# Designing a minibinder against a bacterial HEAT repeat domain-containing protein

Target sequence: MGPFRETWTKAEVEAVIARGDPAELLYVPLVVSLDPPGRVWAEQICLRLAGHPSPDVRGNALLGLGHLARIFRSLHRRRVQPAIEAGLQDRDPGVRGHASSAAEDVAWYLGWVLAGREHTRGRPVCPR

Starting binder: MPLTPEERREFLERQLRRGGSYISMIGNIIRYQENEGKPLTPEQQAIVDRLAQEAVDALRPLVQ

All structures and outcomes described here are computational predictions, presumably reasonable but not measured.

## Helix 2 and the flanks of helix 1

Trial 1 made three edits to the binder: G to A at position 20, E to A at position 36 and L to A at position 51. None of the old residues had a steady target contact. The variant ranked higher and became the current lead.

A51, in helix 2, now packed on target L30, while A20 and A36, in helix 1, made no lasting contact. Binder R17, Q44 and I47 gained contacts with target E104, Y27 and F4, respectively, and binder Y22 lost a hydrogen bond to the backbone of target S33. The smaller side chain at 51 may have let helix 2 settle closer, and alanine favors a helix more than glycine does, but no single edit could be credited.

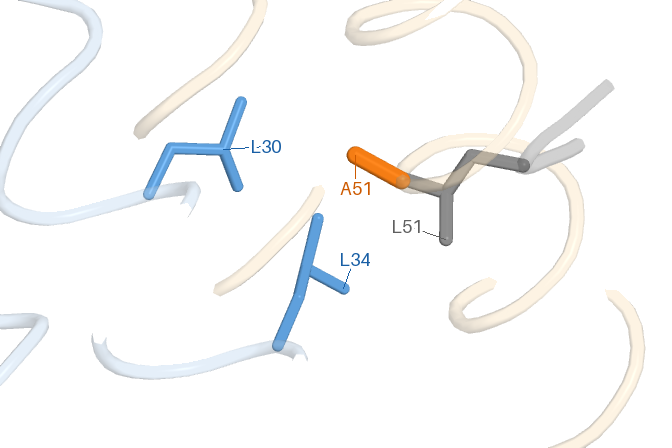
L to A at position 51 near target L30 and L34, with the old binder laid onto the new pose and the old side chain gray, the new one orange and target residues blue. Dashes in these pictures mark polar contacts in a single prediction; the text follows the consensus of the predictions, so the two can differ.

Trial 2 changed Q to M at position 33, where the helix 1 glutamine lightly touched target Y27. Binding was predicted to be much weaker, and the current lead stayed. The model could not place the variant with confidence. Glutamine had hydrogen-bonded to target Y27 in the starting design, so its polar tip may have mattered.

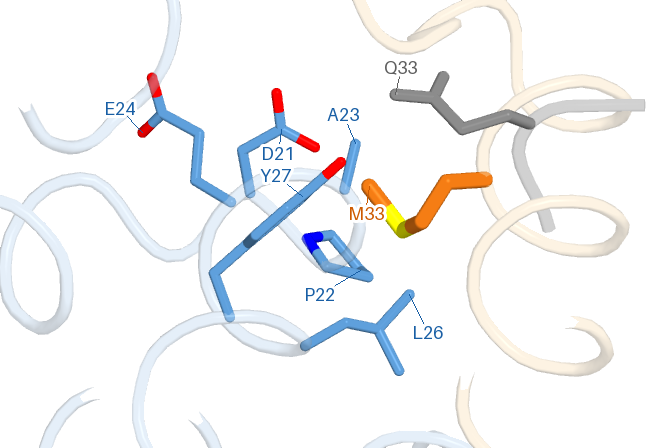
Q to M at position 33 near target A23, L26 and Y27, with the variant laid onto the earlier pose.

In trial 3 the edit was R to K at position 17, whose arginine packed on target E104 and formed a salt bridge with it. This was expected to help, and the variant became the current lead. The lysine only brushed target S101, E104 and D105. It kept a positive charge beside this acidic patch, but its lighter contacts did not explain the gain.

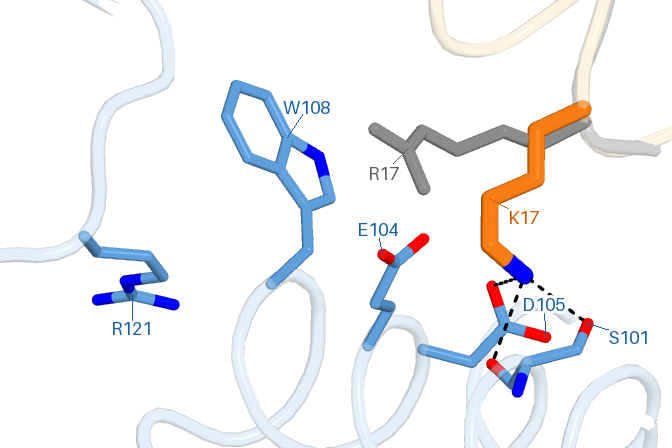
R to K at position 17 beside target S101, E104 and D105.

Trial 4 applied Q to M at position 33 to the updated lead, in which the glutamine grazed target A23 and Y27. The variant ranked far lower and was dropped. Again no reliable pose emerged, suggesting that a nonpolar side chain of similar length could not replace the amide.

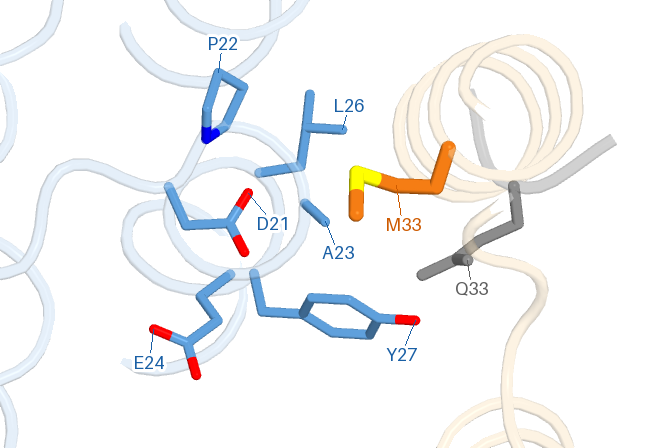
Q to M at position 33 near target A23 and Y27, overlaid on the earlier pose.

## The surface around target Y27, L30 and L34

Trial 5 combined Q to E at position 44, I to E at position 47 and V to I at position 48, all in helix 2. Binder Q44 lay against target Y27, I47 against target Y27, L30 and V31, and V48 just reached target Y27. The set was expected to hurt badly and was not kept.

The binder shifted, and none of the new residues held a steady contact. Binder A51 and E54 came off target L30 and L34, although Y22 regained its backbone hydrogen bond. Placing negative charges against a largely hydrophobic patch was a likely cause, since burying a carboxylate means stripping away its water.

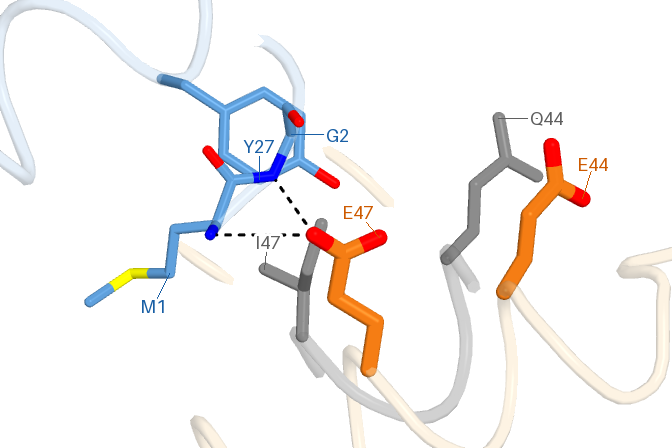
I to E at position 47 and Q to E at position 44 near target Y27, with the old binder laid onto the new pose.

Trial 6 changed R to I at position 9, M to H at position 25 and R to W at position 50. Binder R9 had no steady contact. M25, in helix 1, nestled among target P29, L30, N60 and L63, with a backbone hydrogen bond to N60. R50, in helix 2, packed on target L34 and formed a salt bridge with D35.

The variant was predicted to bind far more weakly and was discarded. Its placement was uncertain. A rigid, polar ring may have fitted poorly where methionine had been, and tryptophan could not keep the salt bridge, but the effects could not be separated.

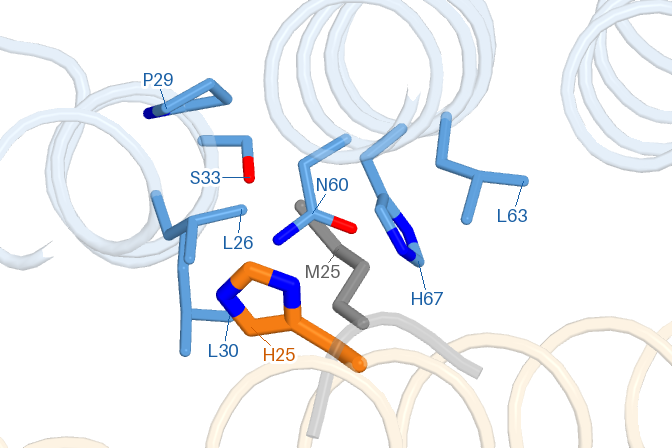
M to H at position 25 among target P29, L30, N60 and L63, overlaid on the earlier pose.

Trial 7 brought together K to R at position 17, I to L at position 29 and A to S at position 51. Binder K17 skimmed target S101, E104 and D105, I29 packed on target L26 and Y27, and A51 rested on target L30. The design ranked much lower, leaving the current lead in place.

No dependable pose was found. Arginine at 17 had been compatible with a defined pose earlier, so suspicion fell more on the altered branching at 29 or the hydroxyl at 51, both facing hydrophobic residues.

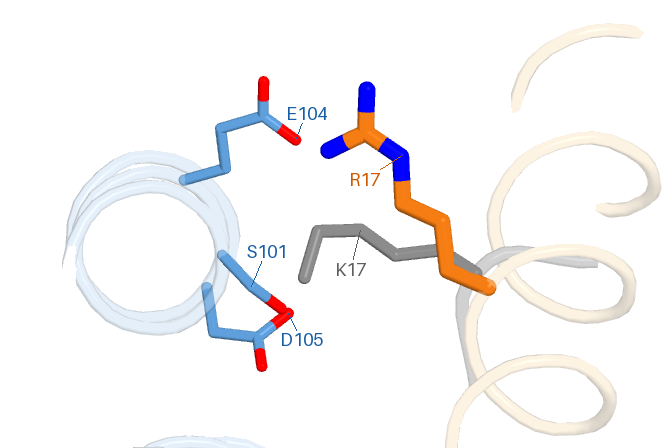
K to R at position 17 near target S101, E104 and D105, overlaid on the earlier pose.

The edits in trial 8 were R to Y at position 9, S to A at position 24 and R to A at position 50. Binder R9 lacked a steady partner, S24 lightly touched target N60, L63 and H98, and R50 engaged target L34 and D35. Together they were expected to hurt, and none was carried forward.

Y9 found no partner, A24 kept the same light contacts, and binder Y22 regained its bond to the backbone of target S33. A50 only grazed target L34 and made no salt bridge. That loss may have contributed, as may the missing hydroxyl at 24.

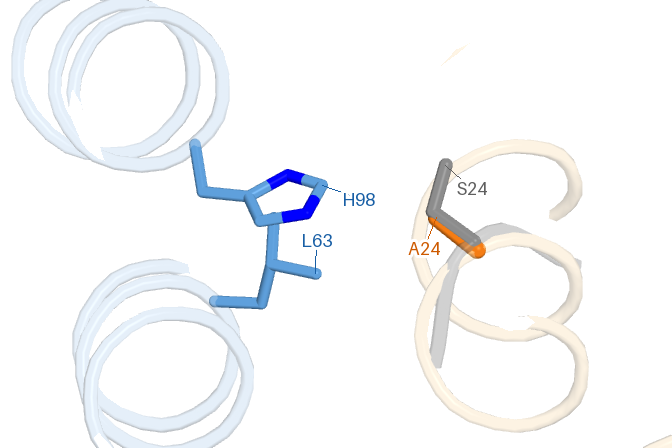
S to A at position 24 beside target L63 and H98.

Trial 9 changed A to V at position 51, where alanine sat against target L30. The variant was predicted to bind more weakly and was set aside. Valine still packed on target L30, but binder Y22 no longer did. The branched side chain may have crowded a spot that both helices shared.

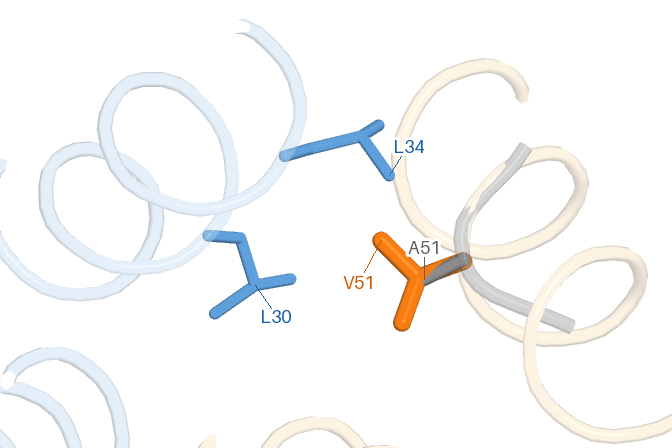
A to V at position 51 beside target L30 and L34.

## Helix 1 along target H67, W108 and N60

Trial 10 changed S to Y at position 21, whose serine hydrogen-bonded to target H67. The variant ranked far below the current lead, which was retained. The model gave no trustworthy pose. Tyrosine also has a hydroxyl, but its ring probably demanded too much room and carried that group beyond the histidine.

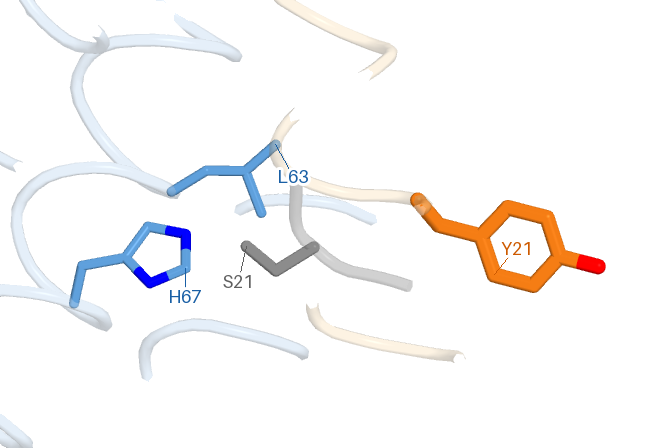
S to Y at position 21 near target L63 and H67, overlaid on the earlier pose.

In trial 11 the edit was Y to E at position 22. The tyrosine packed on target L30, L34 and H67 and hydrogen-bonded to R70. Much weaker binding was predicted, so the edit was dropped. The variant could not be placed reliably. Glutamate might in principle have paired with target R70, but the ring's packing against the leucines apparently mattered more.

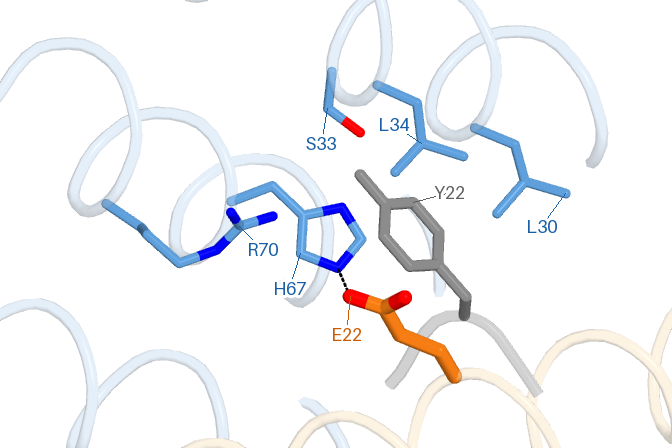
Y to E at position 22 near target L30, L34, H67 and R70.

Trial 12 made three edits: R to W at position 9, R to M at position 14 and Q to M at position 44. Binder R9 had no steady contact, R14 formed a salt bridge with target D105 and lay on W108, and Q44 packed on target Y27. The combination was expected to hurt considerably and was not adopted.

W9 made no steady contact, M14 packed on target W108 and Y109, and M44 stayed on target Y27. Binder E10 also reached target R123. The added packing may not have repaid the lost salt bridge, although all three edits also replaced polar side chains with hydrophobic ones.

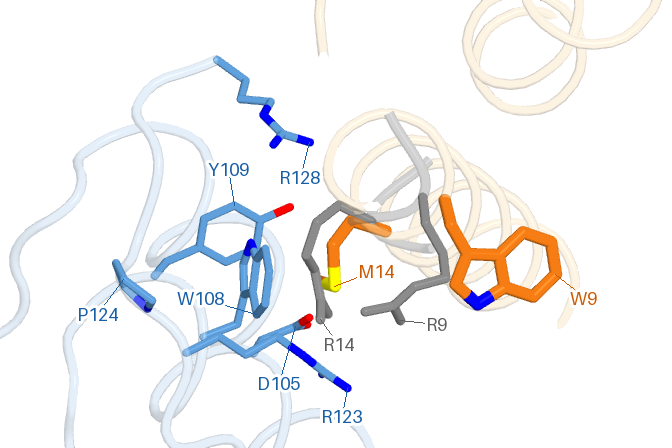
R to M at position 14 and R to W at position 9, with target D105, W108, Y109 and R123.

Trial 13 tested S to A at position 24 alone, where serine had only faint contact with target N60, L63 and H98. The variant ranked far lower, and serine stayed. Alanine touched the same residues, and binder Y22 regained its bond to the backbone of target S33, so the contacts did not account for the drop. The edit may also have contributed to the milder decline in trial 8.

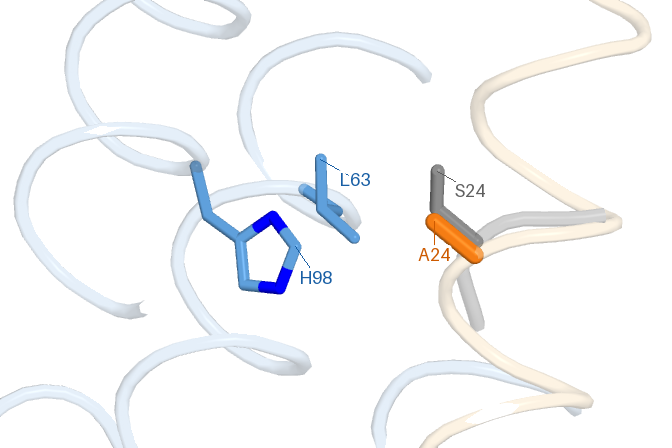
S to A at position 24 on its own, near target L63 and H98.

Trial 14 changed N to L at position 28. The asparagine packed on target N60 and hydrogen-bonded to both N60 and H98. This variant was predicted to bind far more weakly and was discarded. Its pose was uncertain. Leucine is similar in size but has no polar group, so it probably left those target residues without their partner.

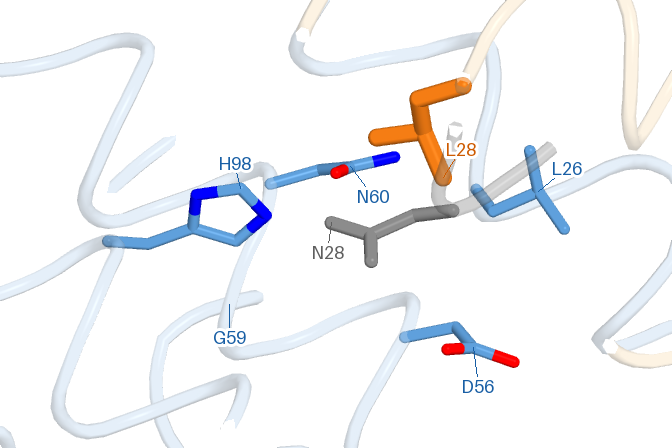
N to L at position 28 near target D56, N60 and H98.

## Both helices around target L30

Trial 15 changed I to L at position 47, where isoleucine packed on target Y27, L30 and V31. The edit was expected to hurt, and the current lead was unchanged. Leucine kept target Y27 and V31 but traded L30 for F4. Shape seemed to matter here as well as hydrophobicity, since the two side chains differ only in where they branch.

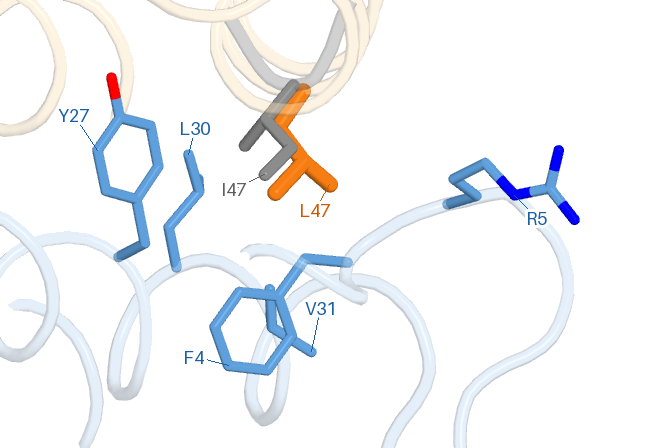
I to L at position 47 among target F4, Y27, L30 and V31.

Trial 16 changed M to Q at position 25, the methionine surrounded by target P29, L30, N60 and L63. The design ranked much lower and was not kept. No convincing pose was obtained. Glutamine is flexible and nearly as long, so polarity was the likely problem, in keeping with the histidine variant in trial 6.

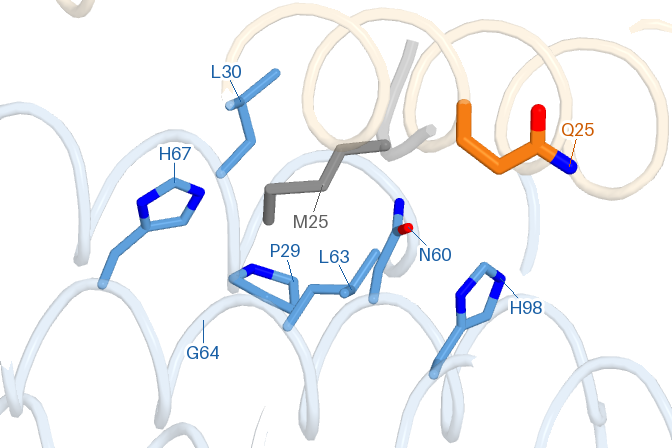
M to Q at position 25 among target P29, L30, N60 and L63, overlaid on the earlier pose.

Trial 17 changed G to A at position 19, a helix 1 residue with no steady target contact. The variant was predicted to bind more tightly and became the current lead. Alanine made no steady contact either. It may have stiffened the helix that presented binder S21, Y22 and M25.

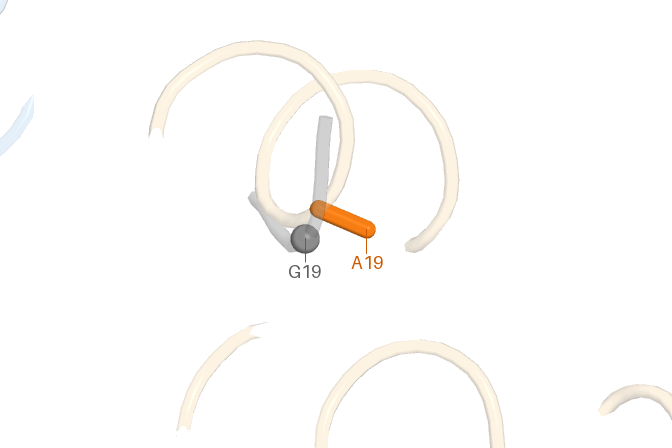
G to A at position 19, with no target residue close enough to be drawn.

## The whole interface

The best design came from trial 17 and ranked far higher than the start, with a confidently predicted interface. It carried alanine at positions 19, 20, 36 and 51 and lysine at position 17.

Final binder: MPLTPEERREFLERQLKRAASYISMIGNIIRYQENAGKPLTPEQQAIVDRAAQEAVDALRPLVQ

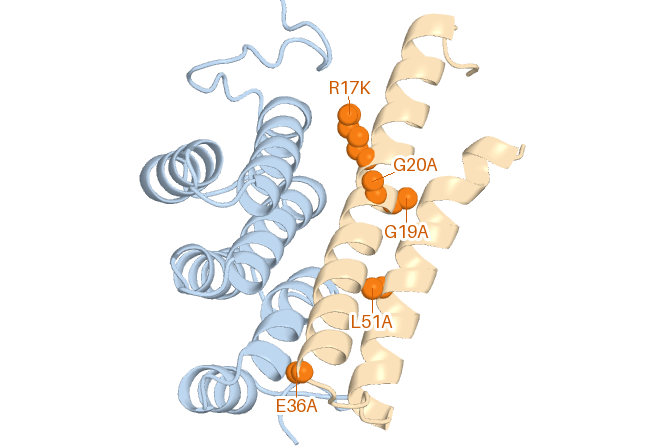
The final complex, with the target pale blue, the binder pale orange and the side chains that differ from the start as orange spheres.

The predictions favored a closely fitted hydrophobic center around target L30: an aromatic ring at binder position 22, methionine at 25, isoleucine at 47 and a small alanine at 51. Binder I29 and Y32 extended this packing to target L26, though neither was tested alone. Beside that center, the predictions favored small or polar side chains: S21 bonding to target H67, N28 bonding to target N60 and H98, and S24 and Q33 despite their light contacts.

At the edges, lysine was preferred at binder position 17 and formed a salt bridge with target E104 in the final model. Binder R14 lay on target W108 and Y109, and R50 paired with target D35, although these arginines were replaced only alongside other edits. Within helix 1, alanine was favored over glycine at position 19. The predictions argued against polar or charged replacements in the hydrophobic center, extra bulk at 21 or 51, and nonpolar replacements at 24, 28 or 33.